Engineer: What is the target?

Analyst: A DUF3850 domain-containing protein from Acinetobacter, possibly just one domain of it. The site spans loops, strands and helices and is rich in aromatic side chains. Every structure and effect here is predicted, with no binding measurements involved.

Engineer: The target sequence is: MDLIEQLGGYERAKDGLHRLKLEKKDLLTCGDLIVVESEIDAALLEYRRQHNIFEVGDKVVVKDHPFWPEDYVILTVEQEHIGKWYMSAWRHATDAEIKAGKRLEVKSEN

The starting design, a 78-residue minibinder, is: NEEEEENEGLSEEERIAKRVMREIKEIVKMIKEAESPEEYKEILKLLEELAQYAPEQFQLMIVNLSLTTKQLYKEAAQ

Predicted structure:
Amino acid sequence: MDLIEQLGGYERAKDGLHRLKLEKKDLLTCGDLIVVESEIDAALLEYRRQHNIFEVGDKVVVKDHPFWPEDYVILTVEQEHIGKWYMSAWRHATDAEIKAGKRLEVKSEN
Amino acid sequence: NEEEEENEGLSEEERIAKRVMREIKEIVKMIKEAESPEEYKEILKLLEELAQYAPEQFQLMIVNLSLTTKQLYKEAAQ
């Protein structure tokens, strides 16, 4: 059972992190579970990446861009994007892409 | 003429799609070469015009090019 499930699901884990930040606590306790803020933050991001959930501030790339596959700009999700039909073309940027500042694709070297 | 020979055997839909693909390629080149807010605004206008007549299969690509160009415009205007 992953951390998000142990915390009662994505929304409860997100609310728990928000409350922890408001109360300026370093730890979240849920039954026998004790976790630090950074562990919850990382688990929430990984959950969003796995489920294609996009929230304001997330870094995304366009996954279907045949004329610009390598150098496409990383987009930052804004409130105006939320719920729009064109989000269907997005995926989360990887850590490598965020570090590089651009979309990365695996090329066949053979 | 040369355009008519190239389009021989193509439906009107296929001819429009080839034109749209060519225009998208040119717009991508313009985005990559642009540096000023004014250049990005011109590109956004071209993308808006293209969206008005492009076939449905291109609409997702066109809107995401517009989003990319808007982000570049904002960065250049700061």

The first round makes L67F and Q71W in binder helix 4. Leu67 rests on target Tyr86, while Gln71 touches target Leu75 and hydrogen-bonds to the backbone of Ile74 and Thr76. What happens?

Analyst: Predicted binding is sharply reduced, and no reliable complex emerges. Two bulky rings may crowd the site, and tryptophan cannot reproduce the amide's bonding.

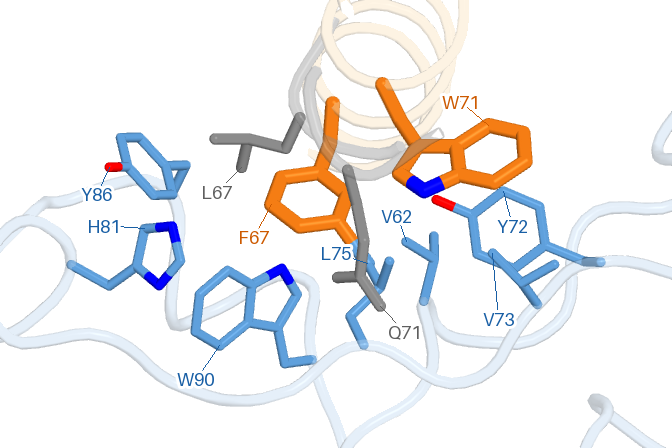
L67F and Q71W near target Tyr86 and Leu75, with old side chains gray, new ones orange and target residues blue. Dashes in these pictures mark polar contacts in a single prediction; the text goes by what most predictions agree on, which may be fewer bonds.

Engineer: And N64L? Asn64, in helix 4, touches target Val62 and hydrogen-bonds to Trp90 and, through backbone, Tyr72.

Analyst: Predicted binding is essentially unchanged, so Asn64 stays. Leucine adds target Ala89 but gives up the Trp90 bond, and binder Gln71 loses its backbone bonds. Gains and losses may cancel.

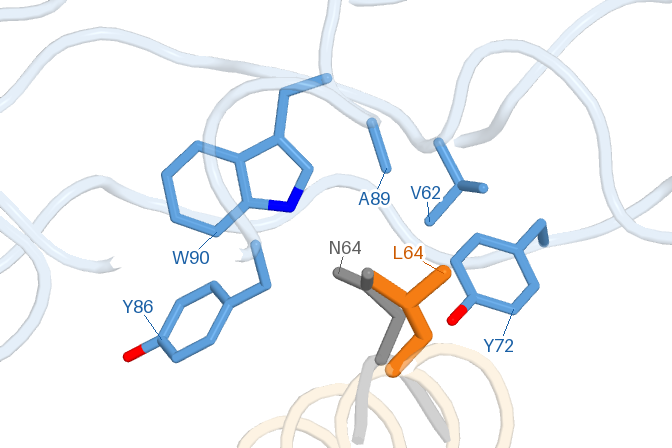
N64L among target Val62, Ala89 and Trp90.

Engineer: What about N64G with M61A? Met61, in the same helix, lies against target Phe67.

Analyst: That is a poorer predicted binder. Both small residues only graze the target, and binder Gln71 again loses its bonds. Binder Phe58 reaches target Phe67, apparently too little to offset the lost packing.

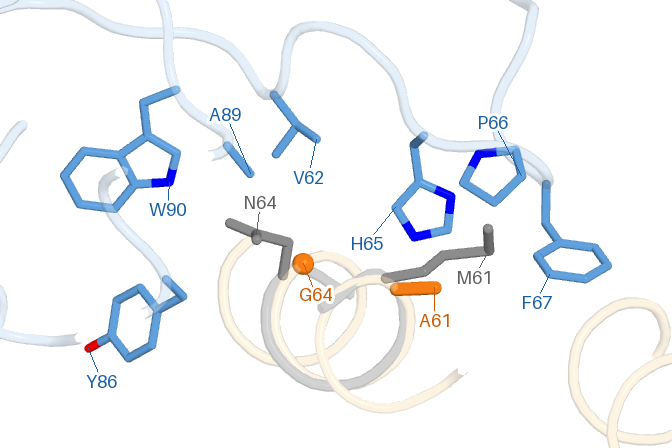
M61A and N64G near target Val62 and Phe67.

Engineer: Leu72, in helix 4, contacts target Val73. How does L72F fare?

Analyst: The calculation disfavors it. The ring keeps that contact, and binder Lys32 gains a salt bridge to target Glu70, so the contacts leave the decline unexplained.

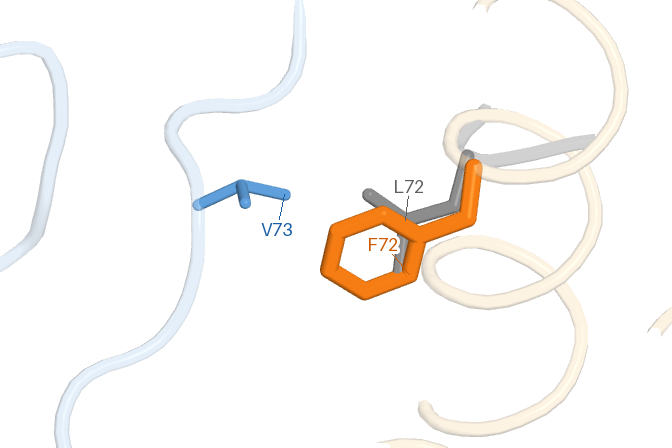
L72F beside target Val73.

Engineer: In helix 2, Lys25 brushes target Phe67 and Lys32 has no lasting partner. What do K25V and K32M do?

Analyst: They are predicted to diminish binding greatly, leaving no dependable pose. Removing two positive charges may weaken attraction to an acidic target, though that is only an inference.

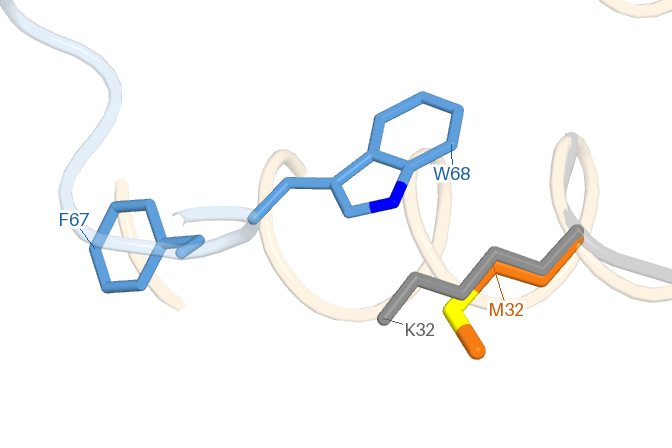
K32M overlaid on the earlier pose, near target Phe67 and Trp68.

Engineer: Next, N64E with K74M. Asn64 still bonds to target Trp90, and Lys74, in helix 4, forms a salt bridge with target Glu78.

Analyst: This is a far poorer predicted binder, with no trustworthy placement. Methionine cannot form the bridge, and glutamate would bring charge into largely nonpolar surroundings. Either could be responsible.

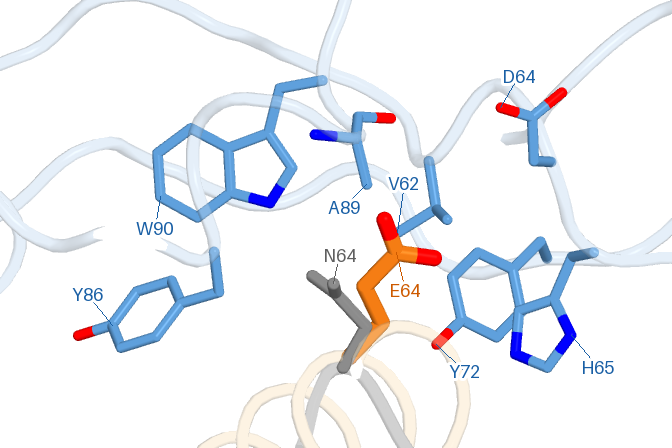
N64E overlaid on the earlier pose, near target Val62, Asp64 and Trp90.

Engineer: And M21A with T68A? Met21, in helix 2, touches target Phe67. Thr68, in helix 4, hydrogen-bonds to target Tyr72 and touches Val73.

Analyst: Predicted binding is improved, and this becomes the working design. Ala21 still meets target Phe67, Ala68 sits against Tyr72, and binder Asn64 gains target Trp68. Smaller side chains may let the helices settle closer, though neither replacement earns the credit alone.

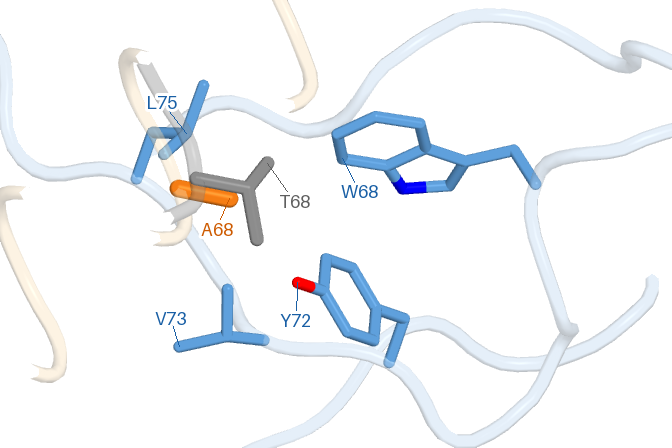
T68A near target Tyr72 and Val73.

Engineer: What if those alanines, on target Phe67 and Tyr72, undergo A21G and A68L?

Analyst: The pair is predicted to diminish binding. Gly21 hardly reaches target Phe67, while Leu68 contacts target Trp68, Val73 and Leu75. Glycine may loosen its helix, or leucine may hold the surfaces apart.

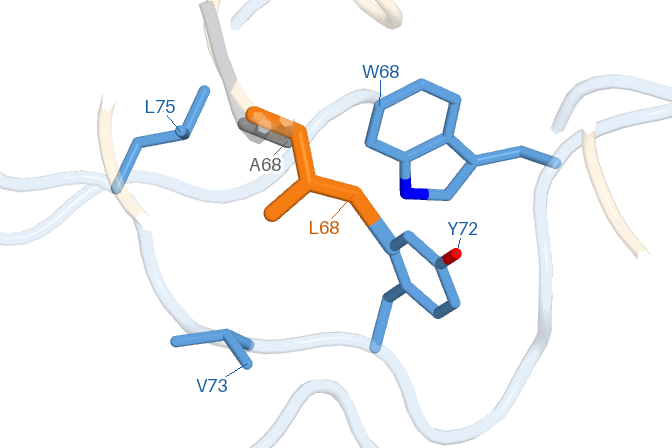
A68L among target Trp68, Tyr72, Val73 and Leu75.

Engineer: Ile31, in helix 2, leans on target Tyr72, and Leu67 on target Tyr86. What about I31A with L67M?

Analyst: Predicted binding is reduced. Met67 adds target His81 and Trp90, but Ala31 scarcely touches Tyr72, and binder Gln71 leaves target Leu75. The lost packing may outweigh methionine's reach.

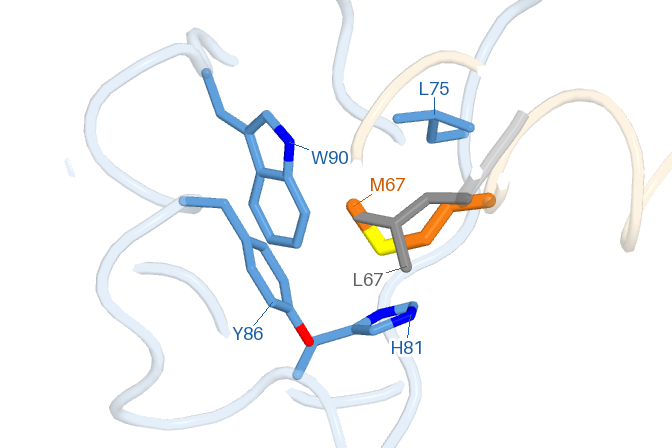
L67M near target His81, Tyr86 and Trp90.

Engineer: Lys32 now forms a salt bridge with target Asp71. What does K32N do?

Analyst: Predicted binding stays about level, and lysine is kept. Asparagine only skims target Asp71, suggesting that this bridge contributes little.

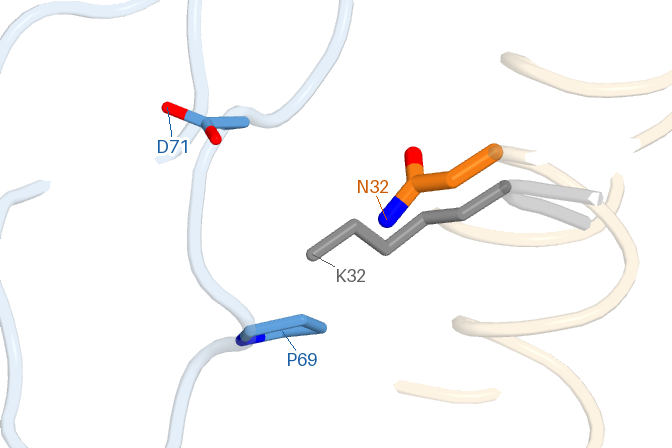
K32N near target Pro69 and Asp71.

Engineer: And E33R? Glu33, in helix 2, makes no consistent target contact.

Analyst: Predicted binding is virtually unchanged, so the working design stands. Arginine finds no partner either, which probably explains why reversing the charge matters so little.

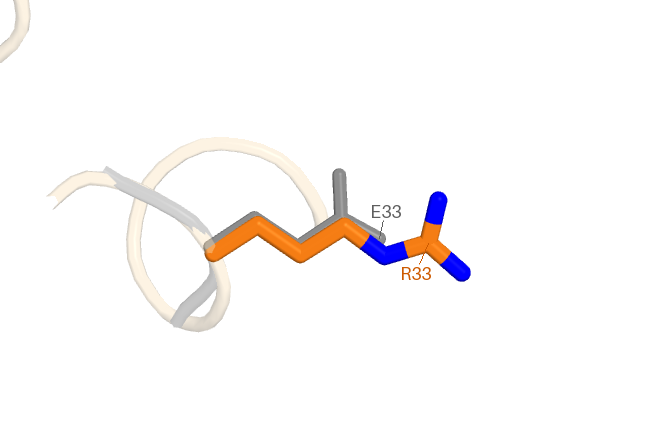
E33R, with no target residue close enough to draw.

Engineer: Now L60Y with Q71N. Leu60, in helix 4, nestles against target Trp85, Tyr86 and Ala89, and Gln71 bonds to the target's backbone.

Analyst: The calculation strongly disfavors them and finds no convincing complex. Tyrosine may be too large for that patch, and asparagine, one carbon shorter than glutamine, may fall short of the backbone.

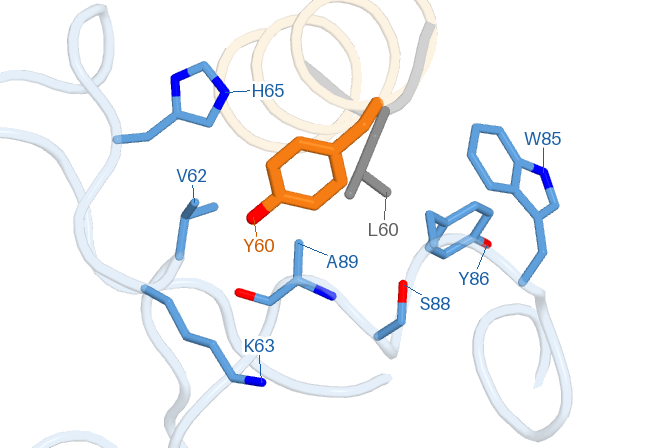
L60Y overlaid on the earlier pose, near target Trp85, Tyr86 and Ala89.

Engineer: What about M61Y with L67V? Met61 currently touches target His65 and Phe67, and Leu67 touches target Tyr86.

Analyst: This is a better predicted binder, and both replacements enter the working design. Tyr61 lies against target His65, Val67 meets target Leu75, His81 and Tyr86, and binder Lys74 gains a bridge to target Glu80. Compact valine may seat the helix more snugly, or tyrosine's ring may suit the loop.

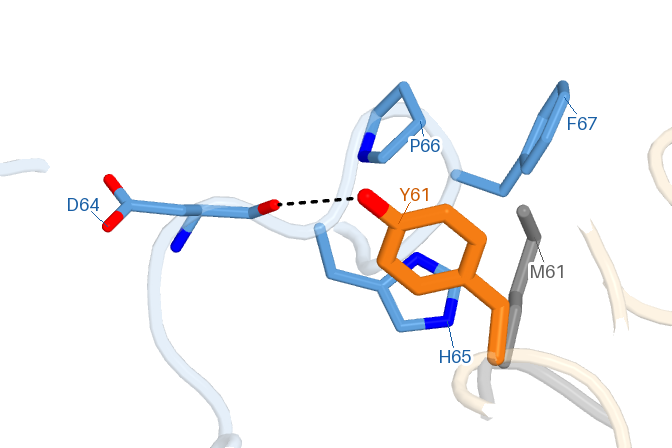
M61Y near target His65, Pro66 and Phe67.

Engineer: Ile31 still rests on target Tyr72. And I31K?

Analyst: Predicted binding holds roughly steady, and isoleucine remains. Lysine trades that packing for a salt bridge to target Asp71, apparently an even exchange.

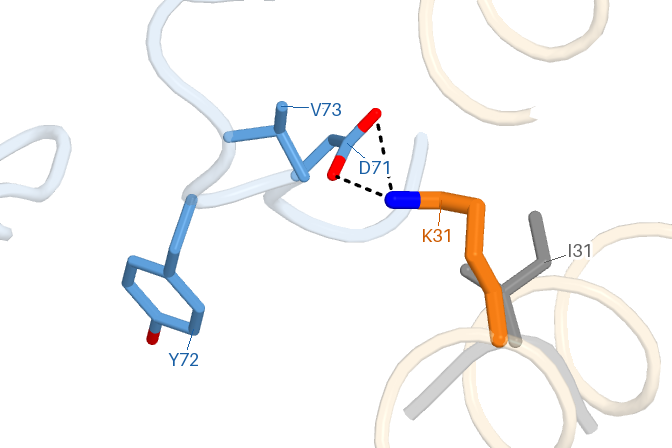
I31K near target Asp71 and Tyr72.

Engineer: Next come Y61N and V67W. Tyr61 is on target His65, and Val67 is among target Leu75, His81 and Tyr86.

Analyst: Predicted binding is greatly reduced. Asn61 touches target Phe67 instead. Trp67 keeps valine's partners and adds target Glu80, while binder Lys74 loses its bridge there. The large ring may intrude, though losing tyrosine could also matter.

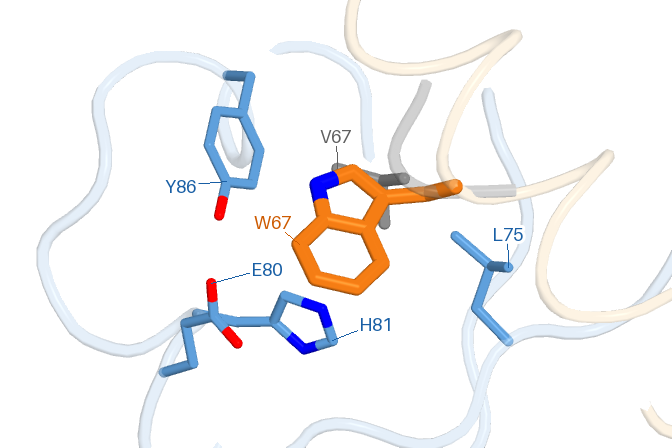
V67W near target Leu75, Glu80, His81 and Tyr86.

Engineer: What does N64L do in this background? Asn64 now touches target Val62 and Trp68 and hydrogen-bonds to Trp90 and the Tyr86 backbone.

Analyst: Here it is predicted to boost binding, and it joins the working design. Leu64 contacts target Val62, His65 and Ala89, with a backbone bond to Tyr72, and binder Val28 and Ile31 gain target Trp68. This time binder Gln71 loses no bonds. The intervening replacements may let leucine fill this nonpolar spot at less cost.

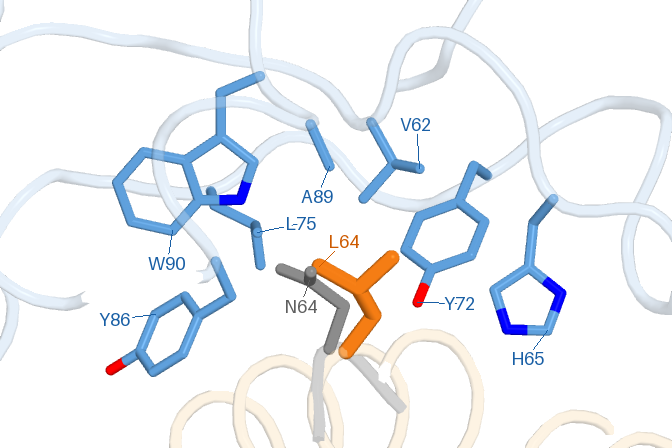
N64L among target Val62, His65, Tyr72 and Ala89.

Engineer: And V63I with L72R? Val63, in helix 4, touches target Trp85 and Tyr86, and Leu72 touches target Val73.

Analyst: That makes a much poorer predicted binder. Ile63 keeps both partners, but Arg72 has no stable contact, and binder Val28 and Ile31 lose target Trp68. Charge probably suits target Val73 badly, although isoleucine's extra bulk may contribute.

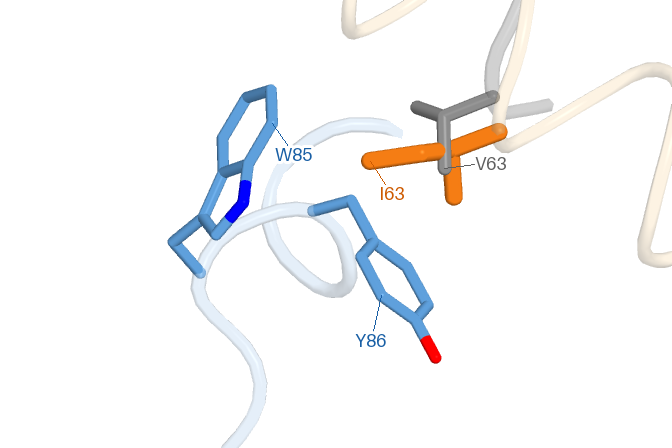
V63I beside target Trp85 and Tyr86.

Engineer: What about V63P with L64V? Val63 sits on those same rings, and Leu64 on target Val62, His65 and Ala89.

Analyst: They are heavily disfavored by the calculation, with no credible pose. Proline lacks the backbone NH that a helix needs and may distort helix 4, while valine has less reach than leucine.

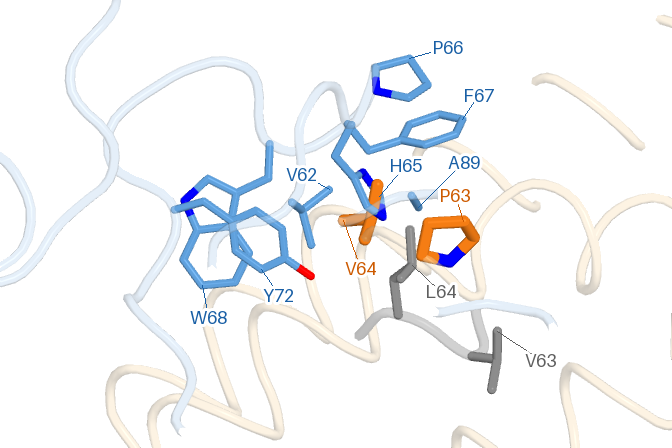
V63P and L64V overlaid on the earlier pose, near target Val62, His65 and Ala89.

Engineer: Gln59, in helix 4, just brushes target Trp85. How does Q59R fare?

Analyst: Predicted binding is reduced. Arginine lies against that ring, but binder Lys32 loses target Trp68 and binder Leu64 loses its bond to target Tyr72. The new contact may shift the binder at the expense of others.

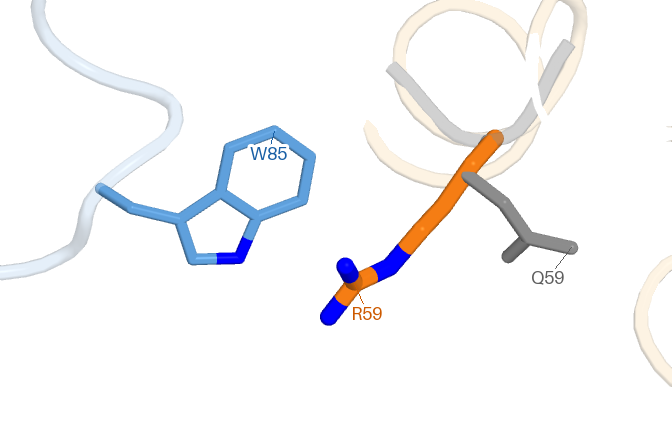
Q59R beside target Trp85.

Engineer: Which design comes out best overall?

Analyst: The one carrying M21A, M61Y, N64L, L67V and T68A, a far better predicted binder than the start, with a confidently modelled interface.

Its sequence is: NEEEEENEGLSEEERIAKRVAREIKEIVKMIKEAESPEEYKEILKLLEELAQYAPEQFQLYIVLLSVATKQLYKEAAQ

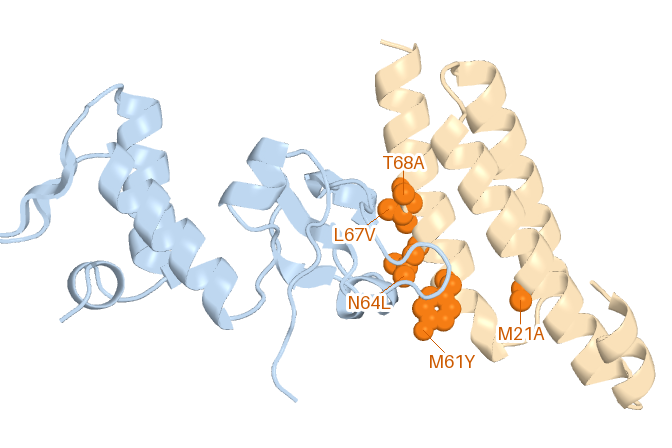
The final complex, with the target pale blue, the binder pale orange and side chains that differ from the start as orange spheres.

Engineer: So what does this target want from a binder?

Analyst: The predictions favor a closely fitted, mostly nonpolar helix 4. Binder Leu60, Val63 and Val67 cover the target's Trp85 and Tyr86 patch, Leu64 fills the spot by target Val62 and Ala89, and Leu72 meets target Val73. Binder Tyr61 and Leu65, with Ala21 and Val28 from helix 2, engage the loop around target Phe67 and Trp68, and small Ala68 rests on target Tyr72. The polar anchors appear to be binder Gln71, bonding to the target's backbone, and Lys74, pairing with target Glu78 and Glu80. Binder positions 31 to 33 tolerate some change.

The calculations argue against phenylalanine at binder position 72 and arginine at 59. Less certainly, since these come in pairs, they disfavor large rings at 60, 67 or 71, charge at 64 or 72, glycine or proline in the contact helices, and removing both helix 2 lysines at 25 and 32. Fit seems to matter more than added contacts, and a replacement that is neutral in one background can be favored in another.